The site on this target sets a mixed chemical problem. Acidic side chains crowd one part of it, with an arginine among them, while close by lies a less polar patch of glycine, cysteine, alanine, tyrosine and methionine. A binder has to answer the charges and cover the patch at once. The target is a CDI immunity protein domain-containing protein; proteins of this family protect bacteria from toxins delivered by contact with neighboring cells. The binder is a nanobody, which reaches the target mainly through three loops, CDR1, CDR2 and CDR3. Every structure here is a computed model, and every verdict on binding is a prediction resting on a modeled interface score, not a measurement.

Residues are numbered sequentially along each chain, so the nanobody numbers do not follow an antibody numbering scheme.

Target sequence: MTNNIQWLKKIEKKLIENDGGDLYSLLEIMYKEQKMNFLQFLYDASKGIGCSPSEGCGYALDQDRDNPEEFDEVSFMFGDYESSTISPPKFVELMQIISNSYIEAHPKDKDSIEFYMNKLRERYSK

Starting nanobody, the first running best: QVQLQESGGGLVQAGGSLRLSCAASGNLFGVYEMGWYRQAPGKEREFVAGIRFSGKTKYADSVKGRFTISRDNAKNTVYLQMNSLKPEDTAVYYCAVKKFRFPGDPGKSGYWGQGTQVTVSS

Backbone model:
């Protein structure tokens, strides 16, 4: 296991300053739980699928709802209930920031990351 | 996994008021909305009011200005204050929660109470 969380930690301040604090916290928890796989995380997001990496921690996208068409906000749960939300365009913006840092640390994944980011933009633009 | 207990229904004269309550218990992780639906005889169940845990509310057009939804997070309870009741508000009122579904979670995305009758006489 690696100190490869440095690619994420170096953008912590930028994420927090752009309403990405809960997204950063979710990814940090995934790392601490030894469940960090950013490529899989982005792939699932491009399909509208969130995750729950540990009890009392998770985030949800449109396919995690009974009626995906009513989706209007990306939801974060820390504790029992929905604790915060961000807009889908904001989520895409934050994921691009994170993806850019990930690509710097993992250049062999660049094509896959870019493909999934395009799918994510298609899903949550508008 | 989620149990909903409704109370507060009854018979009331037109123009009167009632307050419905719904207490939620069980596994509430991922619940993002609680609300009320109603079903009159011979009609489909329709949305009445909902509240996000952020505090955002939604109302059906037919009840805006007359009904108010609120929530007490400490008690996991949602309330529907119904004022200026009309005979067309007569229905069985159902409490509902909406819950995110995650892979590996055996629970459902939605849960309903058993319903409470509201009857508004003219």
């Amino acid at each position: 296991m690696t100190n490869n969380i440095q690619w994420l930690k170096k953008i912590e301040k930028k994420l927090i300053e752009n309403d990405g604090g809960d997204l950063y916290s979710l990814l940090e928890i995934m790392y601490k739980e030894q469940k960090m796989n950013f490529l899989q995380f982005l792939y699932d997001a491009s399909k509208g699928i969130g995750c729950s990496p540990s009890e009392g921690c998770g985030y949800a996208l449109d396919q995690d709802r009974d009626n995906p068409e009513e989706f209007d906000e990306v939801s974060f749960m820390f504790g029992d209930y929905e604790s915060s939300t961000i807009s889908p365009p904001k989520f895409v913006e934050l994921m691009q920031i994170i993806s850019n840092s990930y690509i710097e640390a993992h250049p062999k994944d660049k094509d896959s990351i870019e493909f999934y980011m395009n799918k994510l933009r298609e899903r949550y633009s508008k | 996994q989620v149990q909903l207990q409704e109370s507060g229904g009854g018979l009331v004269q037109a123009g009167g008021s009632l307050r419905l309550s719904c207490a939620a218990s069980g596994n509430l992780f991922g619940v993002y909305e609680m609300g009320w639906y109603r079903q009159a005889p011979g009609k489909e169940r329709e949305f009445v009011a909902g509240i996000r845990f952020s505090g955002k509310t939604k109302y059906a057009d037919s009840v805006k200005g007359r009904f108010t939804i609120s929530r007490d997070n400490a008690k996991n309870t949602v309330y529907l204050q119904m004022n200026s009741l009309k005979p067309e508000d007569t229905a069985v009122y159902y409490c509902a929660v909406k819950k995110f579904r995650f892979p590996g979670d055996p629970g459902k995305s939605g849960y309903w109470g058993q319903g409470t009758q509201v009857t508004v006489s003219s």

Mutant 1: Y32F and R52T

Do Y32F in CDR1 and R52T in CDR2, made together, improve binding, or are they a liability?

Result: They're a liability; predicted binding is worse, and the running best stays as it was. In the running best, binder Y32 hydrogen-bonds to target R65 and lies against R65 and E82, while binder R52 forms salt bridges with target D72 and E82. The mutant has no reliably modeled placement, so its new contacts can't be read. One likely factor is that threonine has no charge to offer the two acids, but the pair can't be separated.

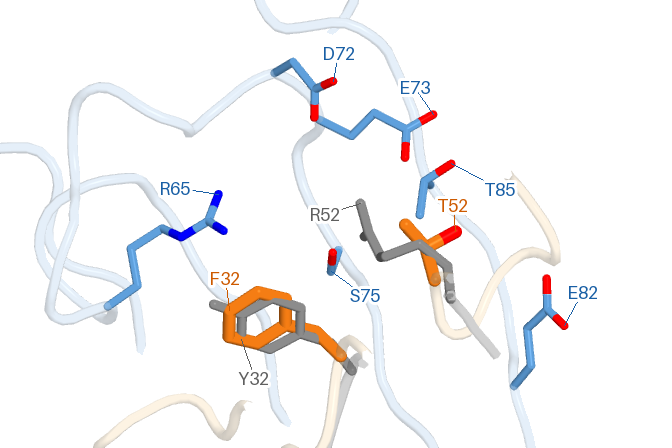
Close-up of Y32F and R52T, with the old side chains in gray, the new ones in orange and target residues, including R65, D72 and E82, in blue. The close-ups each come from a single predicted structure, whose polar contacts are dashed; some don't hold up in repeat predictions, and the text doesn't count them.

Mutant 2: F29H and R101N

True or false: replacing F29 in CDR1 with histidine and R101 in CDR3 with asparagine would cost the binder some of its binding to the target.

Result: True, binding is predicted to be lost. Binder F29 covers target S52, G56, C57, M77 and D80, and the backbone of R101 hydrogen-bonds with the backbone of D64. The model doesn't settle on a dependable pose for the mutant. Histidine is more polar than phenylalanine and probably suits the C57 and M77 surroundings less well, though R101N may share the blame. The running best is kept.

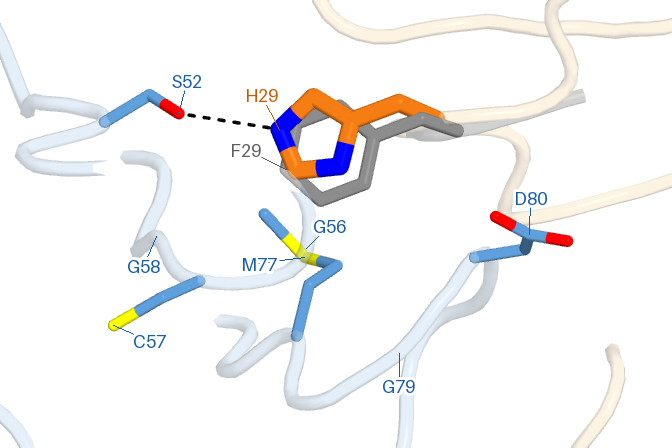
Close-up of F29H, with target residues S52, G56, C57, M77 and D80 among those drawn.

Mutant 3: Y32M and R52M

Evaluate the effect of Y32M in CDR1 and R52M in CDR2, combined, on the affinity of the binder for the target.

Result: Affinity is predicted to decrease, and by a large margin. The contacts at stake are the hydrogen bond from binder Y32 to target R65 and the salt bridges from binder R52 to target D72 and E82. The mutant's pose is too uncertain to show what replaces them. Methionine is uncharged, so it can't pair with those acids as arginine does; that probably contributes, but the share of each replacement is unknown. Neither is carried forward.

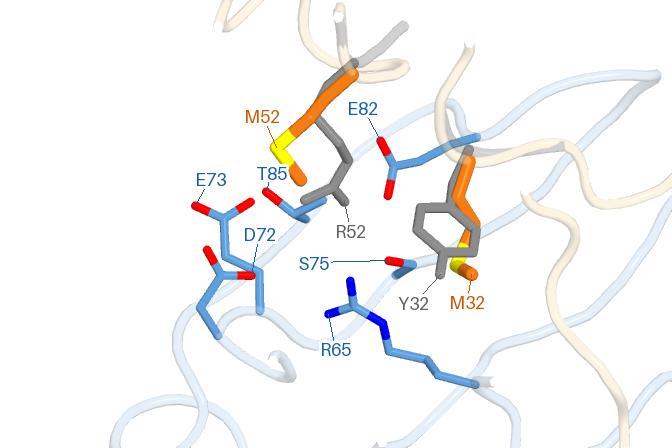
Close-up of Y32M and R52M laid onto the earlier design's pose, with target residues R65, D72 and E82 among those drawn.

Mutant 4: Y32R and F100W

Does pairing Y32R in CDR1 with F100W in CDR3 improve binding, or is it a liability?

Result: It's a liability, with a large predicted loss. Binder Y32 sits against target R65 and E82; binder F100 is buried among target A60, D64, R65, S75 and M77. No trustworthy arrangement emerges for the mutant. Arginine at 32 would bring a positive charge toward the target's own R65, a plausible source of repulsion, but the larger tryptophan could matter as much. The running best is unchanged.

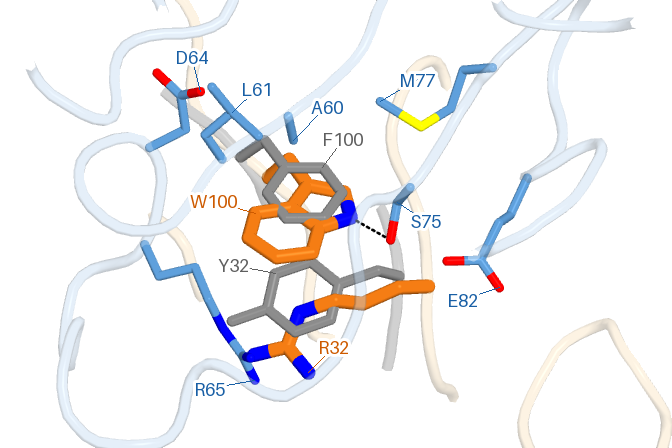
Close-up of Y32R and F100W, with target residues A60, D64, R65, S75, M77 and E82 among those drawn.

Mutant 5: V31R and F102W

True or false: V31R in CDR1 together with F102W in CDR3 would cost the binder some of its binding to the target.

Result: True, and the predicted loss is large. Binder V31 only grazes target Y81 and E82, whereas binder F102 rests on C51, S52, Y59, A60 and M77. Since the mutant can't be placed with confidence, the contacts don't explain the result. Tryptophan's extra bulk may fit poorly where phenylalanine was, but V31R can't be cleared. The running best stays.

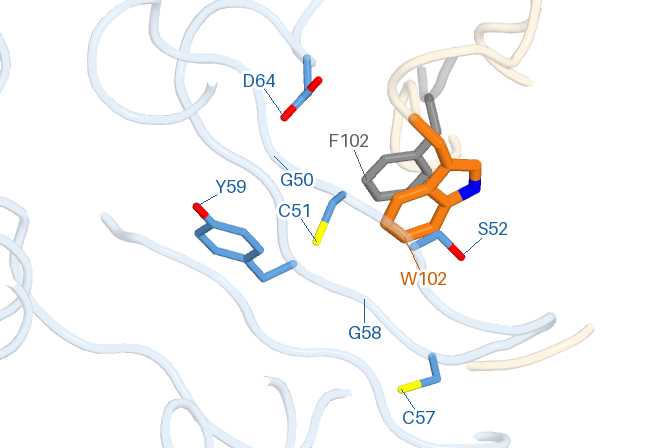
Close-up of F102W, with target residues G50, C51, S52, Y59 and D64 among those drawn.

Mutant 6: F53T and P103R

Evaluate the effect of F53T in CDR2 and P103R in CDR3, made together, on the affinity of the binder for the target.

Result: Affinity is predicted to increase, and both replacements join the running best. Binder F53 had rested on target Y81; T53 instead hydrogen-bonds to E82 and lies against it. P103 had no lasting contact, while R103 forms a salt bridge with target D44. Elsewhere, binder K56 and K58 gain salt bridges with D72 and E70, although Y32 loses its hydrogen bond to R65. Added charge pairing with an acidic target is a reasonable explanation, but credit can't be divided between the two.

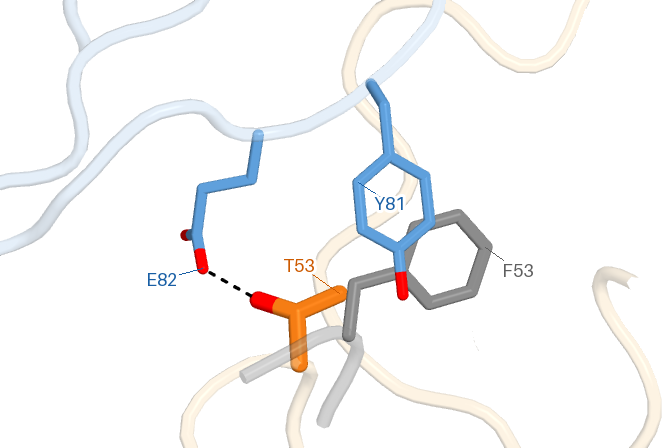
Close-up of F53T, with target residues Y81 and E82 drawn.

Mutant 7: G30K and F102L

Does the combination of G30K in CDR1 and F102L in CDR3 improve binding, or is it a liability?

Result: It's a liability, and predicted binding falls sharply. Binder G30 has only slight contact with target M77, while F102 covers C51, S52, Y59, A60 and D64. The mutant's pose is unreliable, so the cause stays open. Leucine is oily but lacks phenylalanine's flat aromatic ring, which may leave this surface less well covered. Both replacements are dropped.

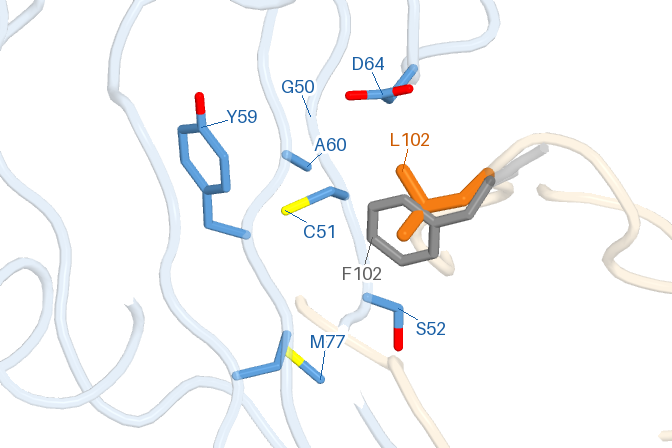
Close-up of F102L, with target residues C51, S52, Y59, A60 and D64 among those drawn.

Mutant 8: G30F

True or false: G30F, a single replacement in CDR1, would cost the binder some of its binding to the target.

Result: False; it is predicted to gain binding, and F30 enters the running best. The glycine made little contact beyond a brush with target M77. The phenylalanine covers S52, G56, C57 and M77. Its neighbor F29 gives up C57 and M77 but reaches E55 and G79. With only one replacement made, the gain belongs to G30F, and it probably reflects a nonpolar ring covering a largely nonpolar patch that glycine left exposed.

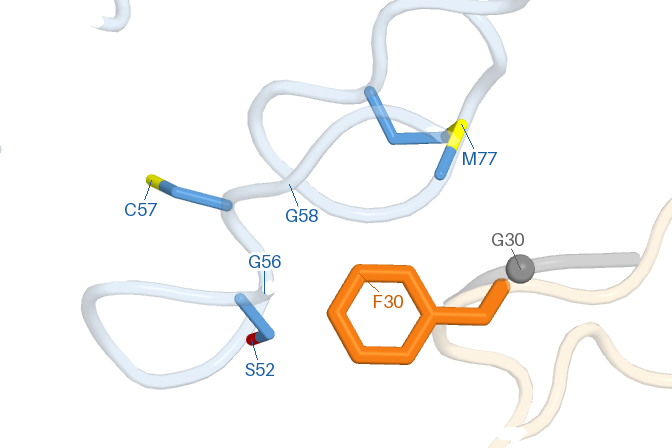
Close-up of G30F, with target residues S52, G56, C57 and M77 among those drawn.

Mutant 9: Y32F and F100Y

Evaluate the effect of Y32F in CDR1 and F100Y in CDR3, together, on the affinity of the binder for the target.

Result: There is no discernible effect on predicted affinity, and the running best stays as it was. F32 still lies against target R65 but loses the hydrogen bond that Y32's side chain made to the backbone of D66. Y100 keeps all the packing of F100 and adds a hydrogen bond to S75. One polar contact lost and another gained may roughly cancel, though binder R52 also loses a hydrogen bond to the backbone of E70.

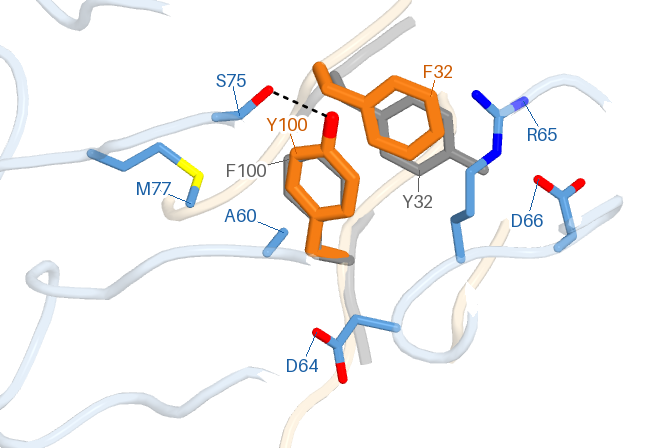
Close-up of Y32F and F100Y, with target residues R65, D66 and S75 among those drawn.

Mutant 10: F30A and S109L

Do F30A in CDR1 and S109L in CDR3 improve binding as a pair, or are they a liability?

Result: They're a liability, with a large predicted loss. A30 keeps only a faint touch on target M77, giving up S52, G56 and C57. L109, like S109 before it, merely skims D66. The whole pose shifts, and binder F29 loses E55 and G79. Alanine is probably too small to cover the patch that F30 fills, although the pairing leaves some doubt. The running best keeps F30 and S109.

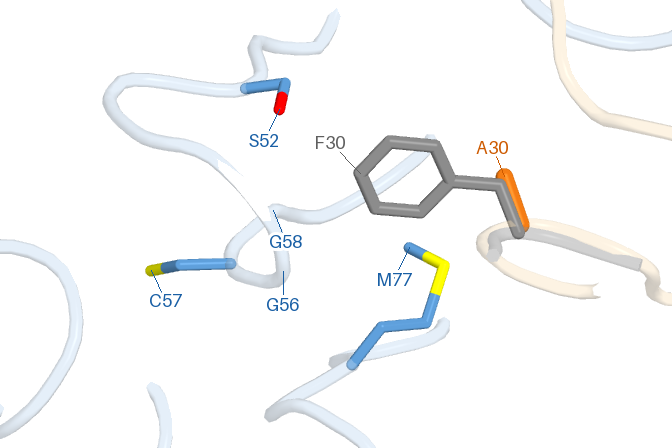
Close-up of F30A, with target residues S52, G56, C57 and M77 among those drawn.

Mutant 11: K98R and F100Y

True or false: K98R and F100Y, both in CDR3, would cost the binder some of its binding to the target.

Result: False; binding is predicted to improve, and both replacements are carried forward. K98 hardly met target D66, but R98 forms a salt bridge with it. Y100 holds the packing of F100 on A60, D64, R65, S75 and M77 and adds a hydrogen bond to S75. Binder Y32 also gains hydrogen bonds to D66 and N67. The added polar and charged contacts fit the gain, but this mutant alone can't say which replacement matters more.

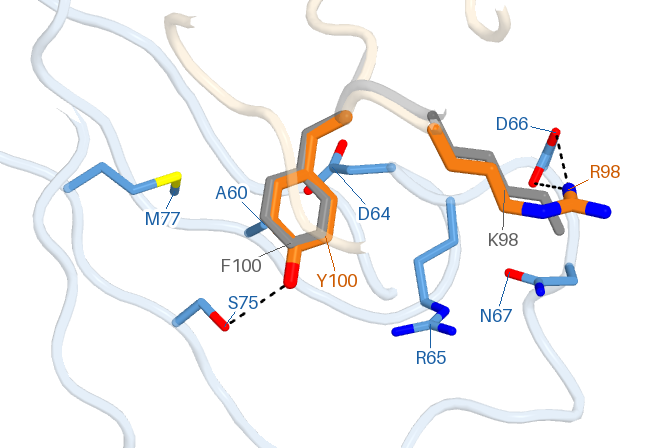
Close-up of K98R and F100Y, with target residues R65, D66, S75 and M77 among those drawn.

Mutant 12: Y32F and S109L

Evaluate the effect of Y32F in CDR1 with S109L in CDR3 on the affinity of the binder for the target.

Result: Affinity is predicted to increase, and both replacements enter the running best. F32 stays against target R65 but loses the hydrogen bonds to D66 and N67. L109 now lies on both R65 and D66, where S109 met only D66. Binder R98 adds a salt bridge with E70, as K58 loses its own. Leucine's larger side chain may help by covering more surface, but the pair shares the credit.

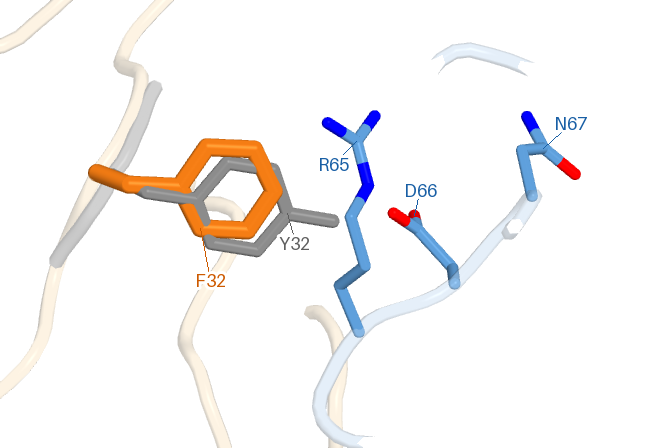
Close-up of Y32F, with target residues R65, D66 and N67 drawn.

Mutant 13: Y100Q

Does Y100Q, a single replacement in CDR3, improve binding, or is it a liability?

Result: It's a liability, and the predicted loss is large. Q100 hydrogen-bonds to target R65 and S75, yet it packs only on A60 and R65, giving up D64, S75 and M77. In CDR1, binder F29 loses E55, and F30 loses S52 and G56. Glutamine can form hydrogen bonds but has no aromatic ring, which likely explains why polar contact alone doesn't make up the difference. Y100 remains.

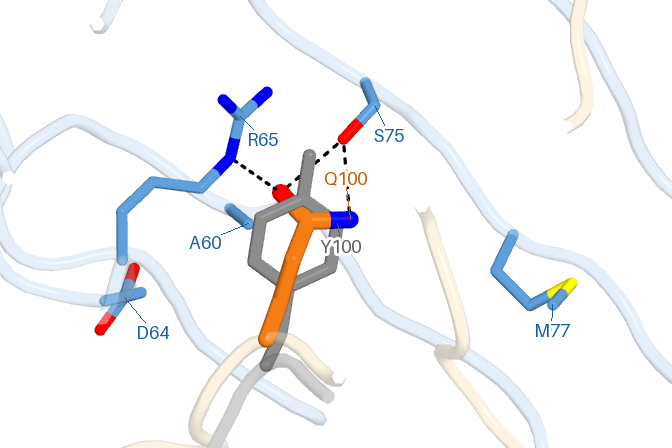
Close-up of Y100Q, with target residues A60, D64, R65, S75 and M77 drawn.

Mutant 14: R98K and Y100F

True or false: R98K and Y100F, made together in CDR3, would cost the binder some of its binding to the target.

Result: True, and much binding is predicted to be lost. K98 keeps the salt bridge with target D66 but not the one with E70. F100 loses the hydrogen bond to S75 and the packing on D64. Binder R52 gains a hydrogen bond to S75 and a salt bridge with E82 while losing E73, which evidently doesn't compensate. Weaker polar and charge pairing is the likely reason; the running best keeps R98 and Y100.

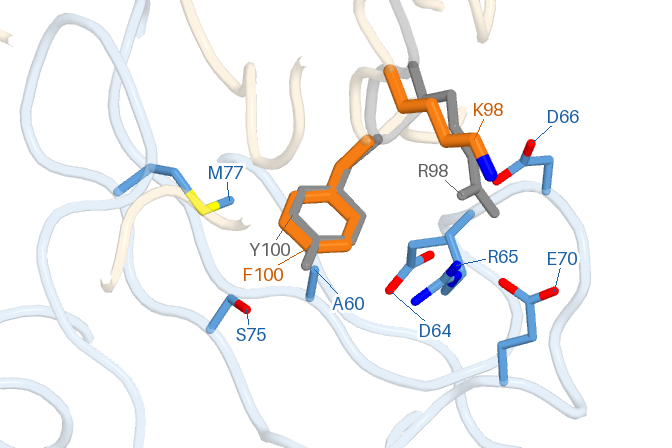
Close-up of R98K and Y100F, with target residues D64, D66, E70 and S75 among those drawn.

Mutant 15: K58R

Evaluate the effect of K58R, a single replacement in CDR2, on the affinity of the binder for the target.

Result: No discernible effect on affinity is predicted. K58 has only marginal contact with target E70, and R58 makes no lasting contact at all. Both side chains are positively charged, and with so little touching the target here, a neutral result is unsurprising. The running best keeps K58.

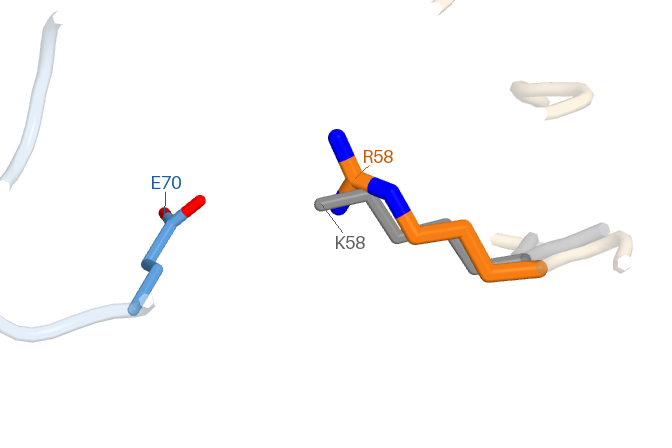
Close-up of K58R, with target residue E70 drawn.

Mutant 16: Y100F

Does Y100F, made alone in CDR3, improve binding, or is it a liability?

Result: It's a liability; predicted binding is worse. F100 still packs on target A60, R65, S75 and M77, but it loses D64 and the hydrogen bond to S75. Binder R52 picks up a hydrogen bond to S75 and a salt bridge with E82, and F102 reaches M77, without rescuing the mutant. As the only replacement, it points to the value of tyrosine's hydroxyl, which phenylalanine lacks. The running best stays.

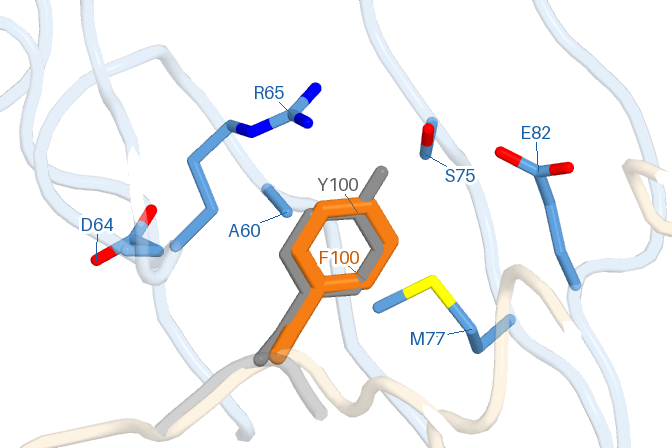
Close-up of Y100F, with target residues D64, S75 and M77 among those drawn.

Mutant 17: R52K and F102M

True or false: R52K in CDR2 and F102M in CDR3 would together cost the binder some of its binding to the target.

Result: True, with a large predicted loss. K52 keeps the salt bridge with target D72 but loses E73, which binder K56 picks up instead. M102 holds on to S52, A60 and D64 but gives up G50, C51 and Y59. Methionine has no aromatic ring, so it may cover this surface less fully, but R52K could also contribute. Neither replacement is kept.

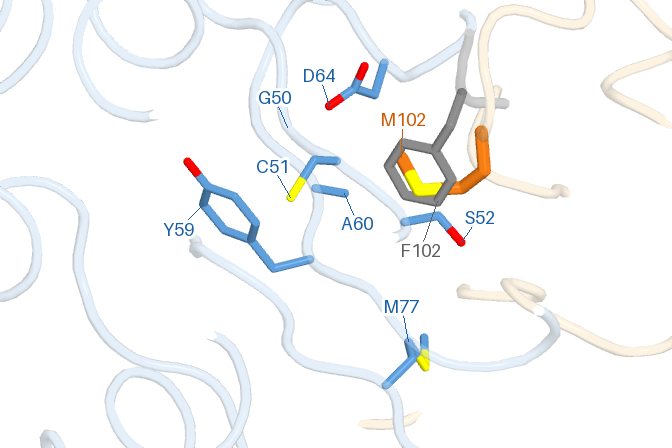
Close-up of F102M, with target residues G50, C51, S52, Y59, A60 and D64 among those drawn.

The overall best is therefore the running best set by Y32F with S109L. It carries G30F, Y32F, F53T, K98R, F100Y, P103R and S109L, and its predicted binding is far better than the start's.

Final nanobody: QVQLQESGGGLVQAGGSLRLSCAASGNLFFVFEMGWYRQAPGKEREFVAGIRTSGKTKYADSVKGRFTISRDNAKNTVYLQMNSLKPEDTAVYYCAVRKYRFRGDPGKLGYWGQGTQVTVSS

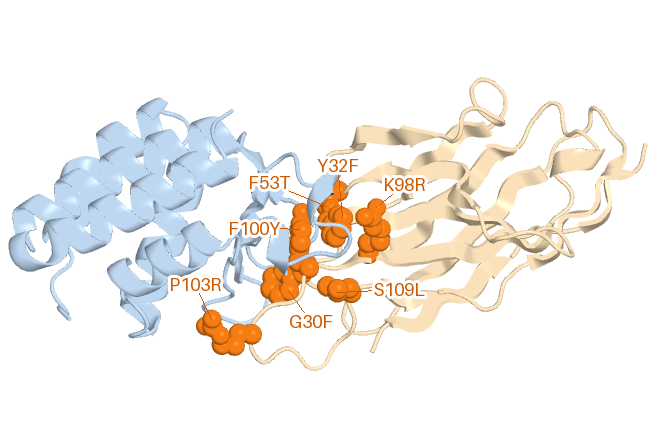
The whole final complex, with the target in pale blue, the binder in pale orange and the side chains that differ from the start as orange spheres.

What this target wants from a binder

The predictions favor aromatic side chains over the less polar patch. Binder position 30 gives the clearest case: phenylalanine beats glycine when changed alone, and the mutant with alanine there falls far behind. Phenylalanine at 29 and 102 also looks worth keeping. Tryptophan, leucine and methionine at 102 all appear in poor mutants, though always beside a second replacement.

Position 100 needs both a ring and a polar group. Tyrosine packs among target A60, D64, R65, S75 and M77 and hydrogen-bonds to S75. In the final background, phenylalanine is predicted to be worse and glutamine far worse.

The acids call for positive charge, best placed at 98 and 52. Arginine at 98 pairs with target D66 and E70; returning to lysine alongside Y100F looks worse than Y100F alone, which favors arginine. Arginine at 52 pairs with D72 and E73, and no mutant that replaces it does well, though none tests it alone. At 58, lysine and arginine are predicted to be equivalent.

Near target R65, position 32 accepts phenylalanine in the best design, while the mutants with arginine or methionine there do badly. Leucine at 109 is favored only together with that phenylalanine. Threonine at 53 and arginine at 103 likewise arrive as a pair, so their separate worth is unknown.

What to avoid, on these predictions, is trimming the aromatic contacts, giving up charge opposite the acids, or trading a ring for a hydrogen bond alone.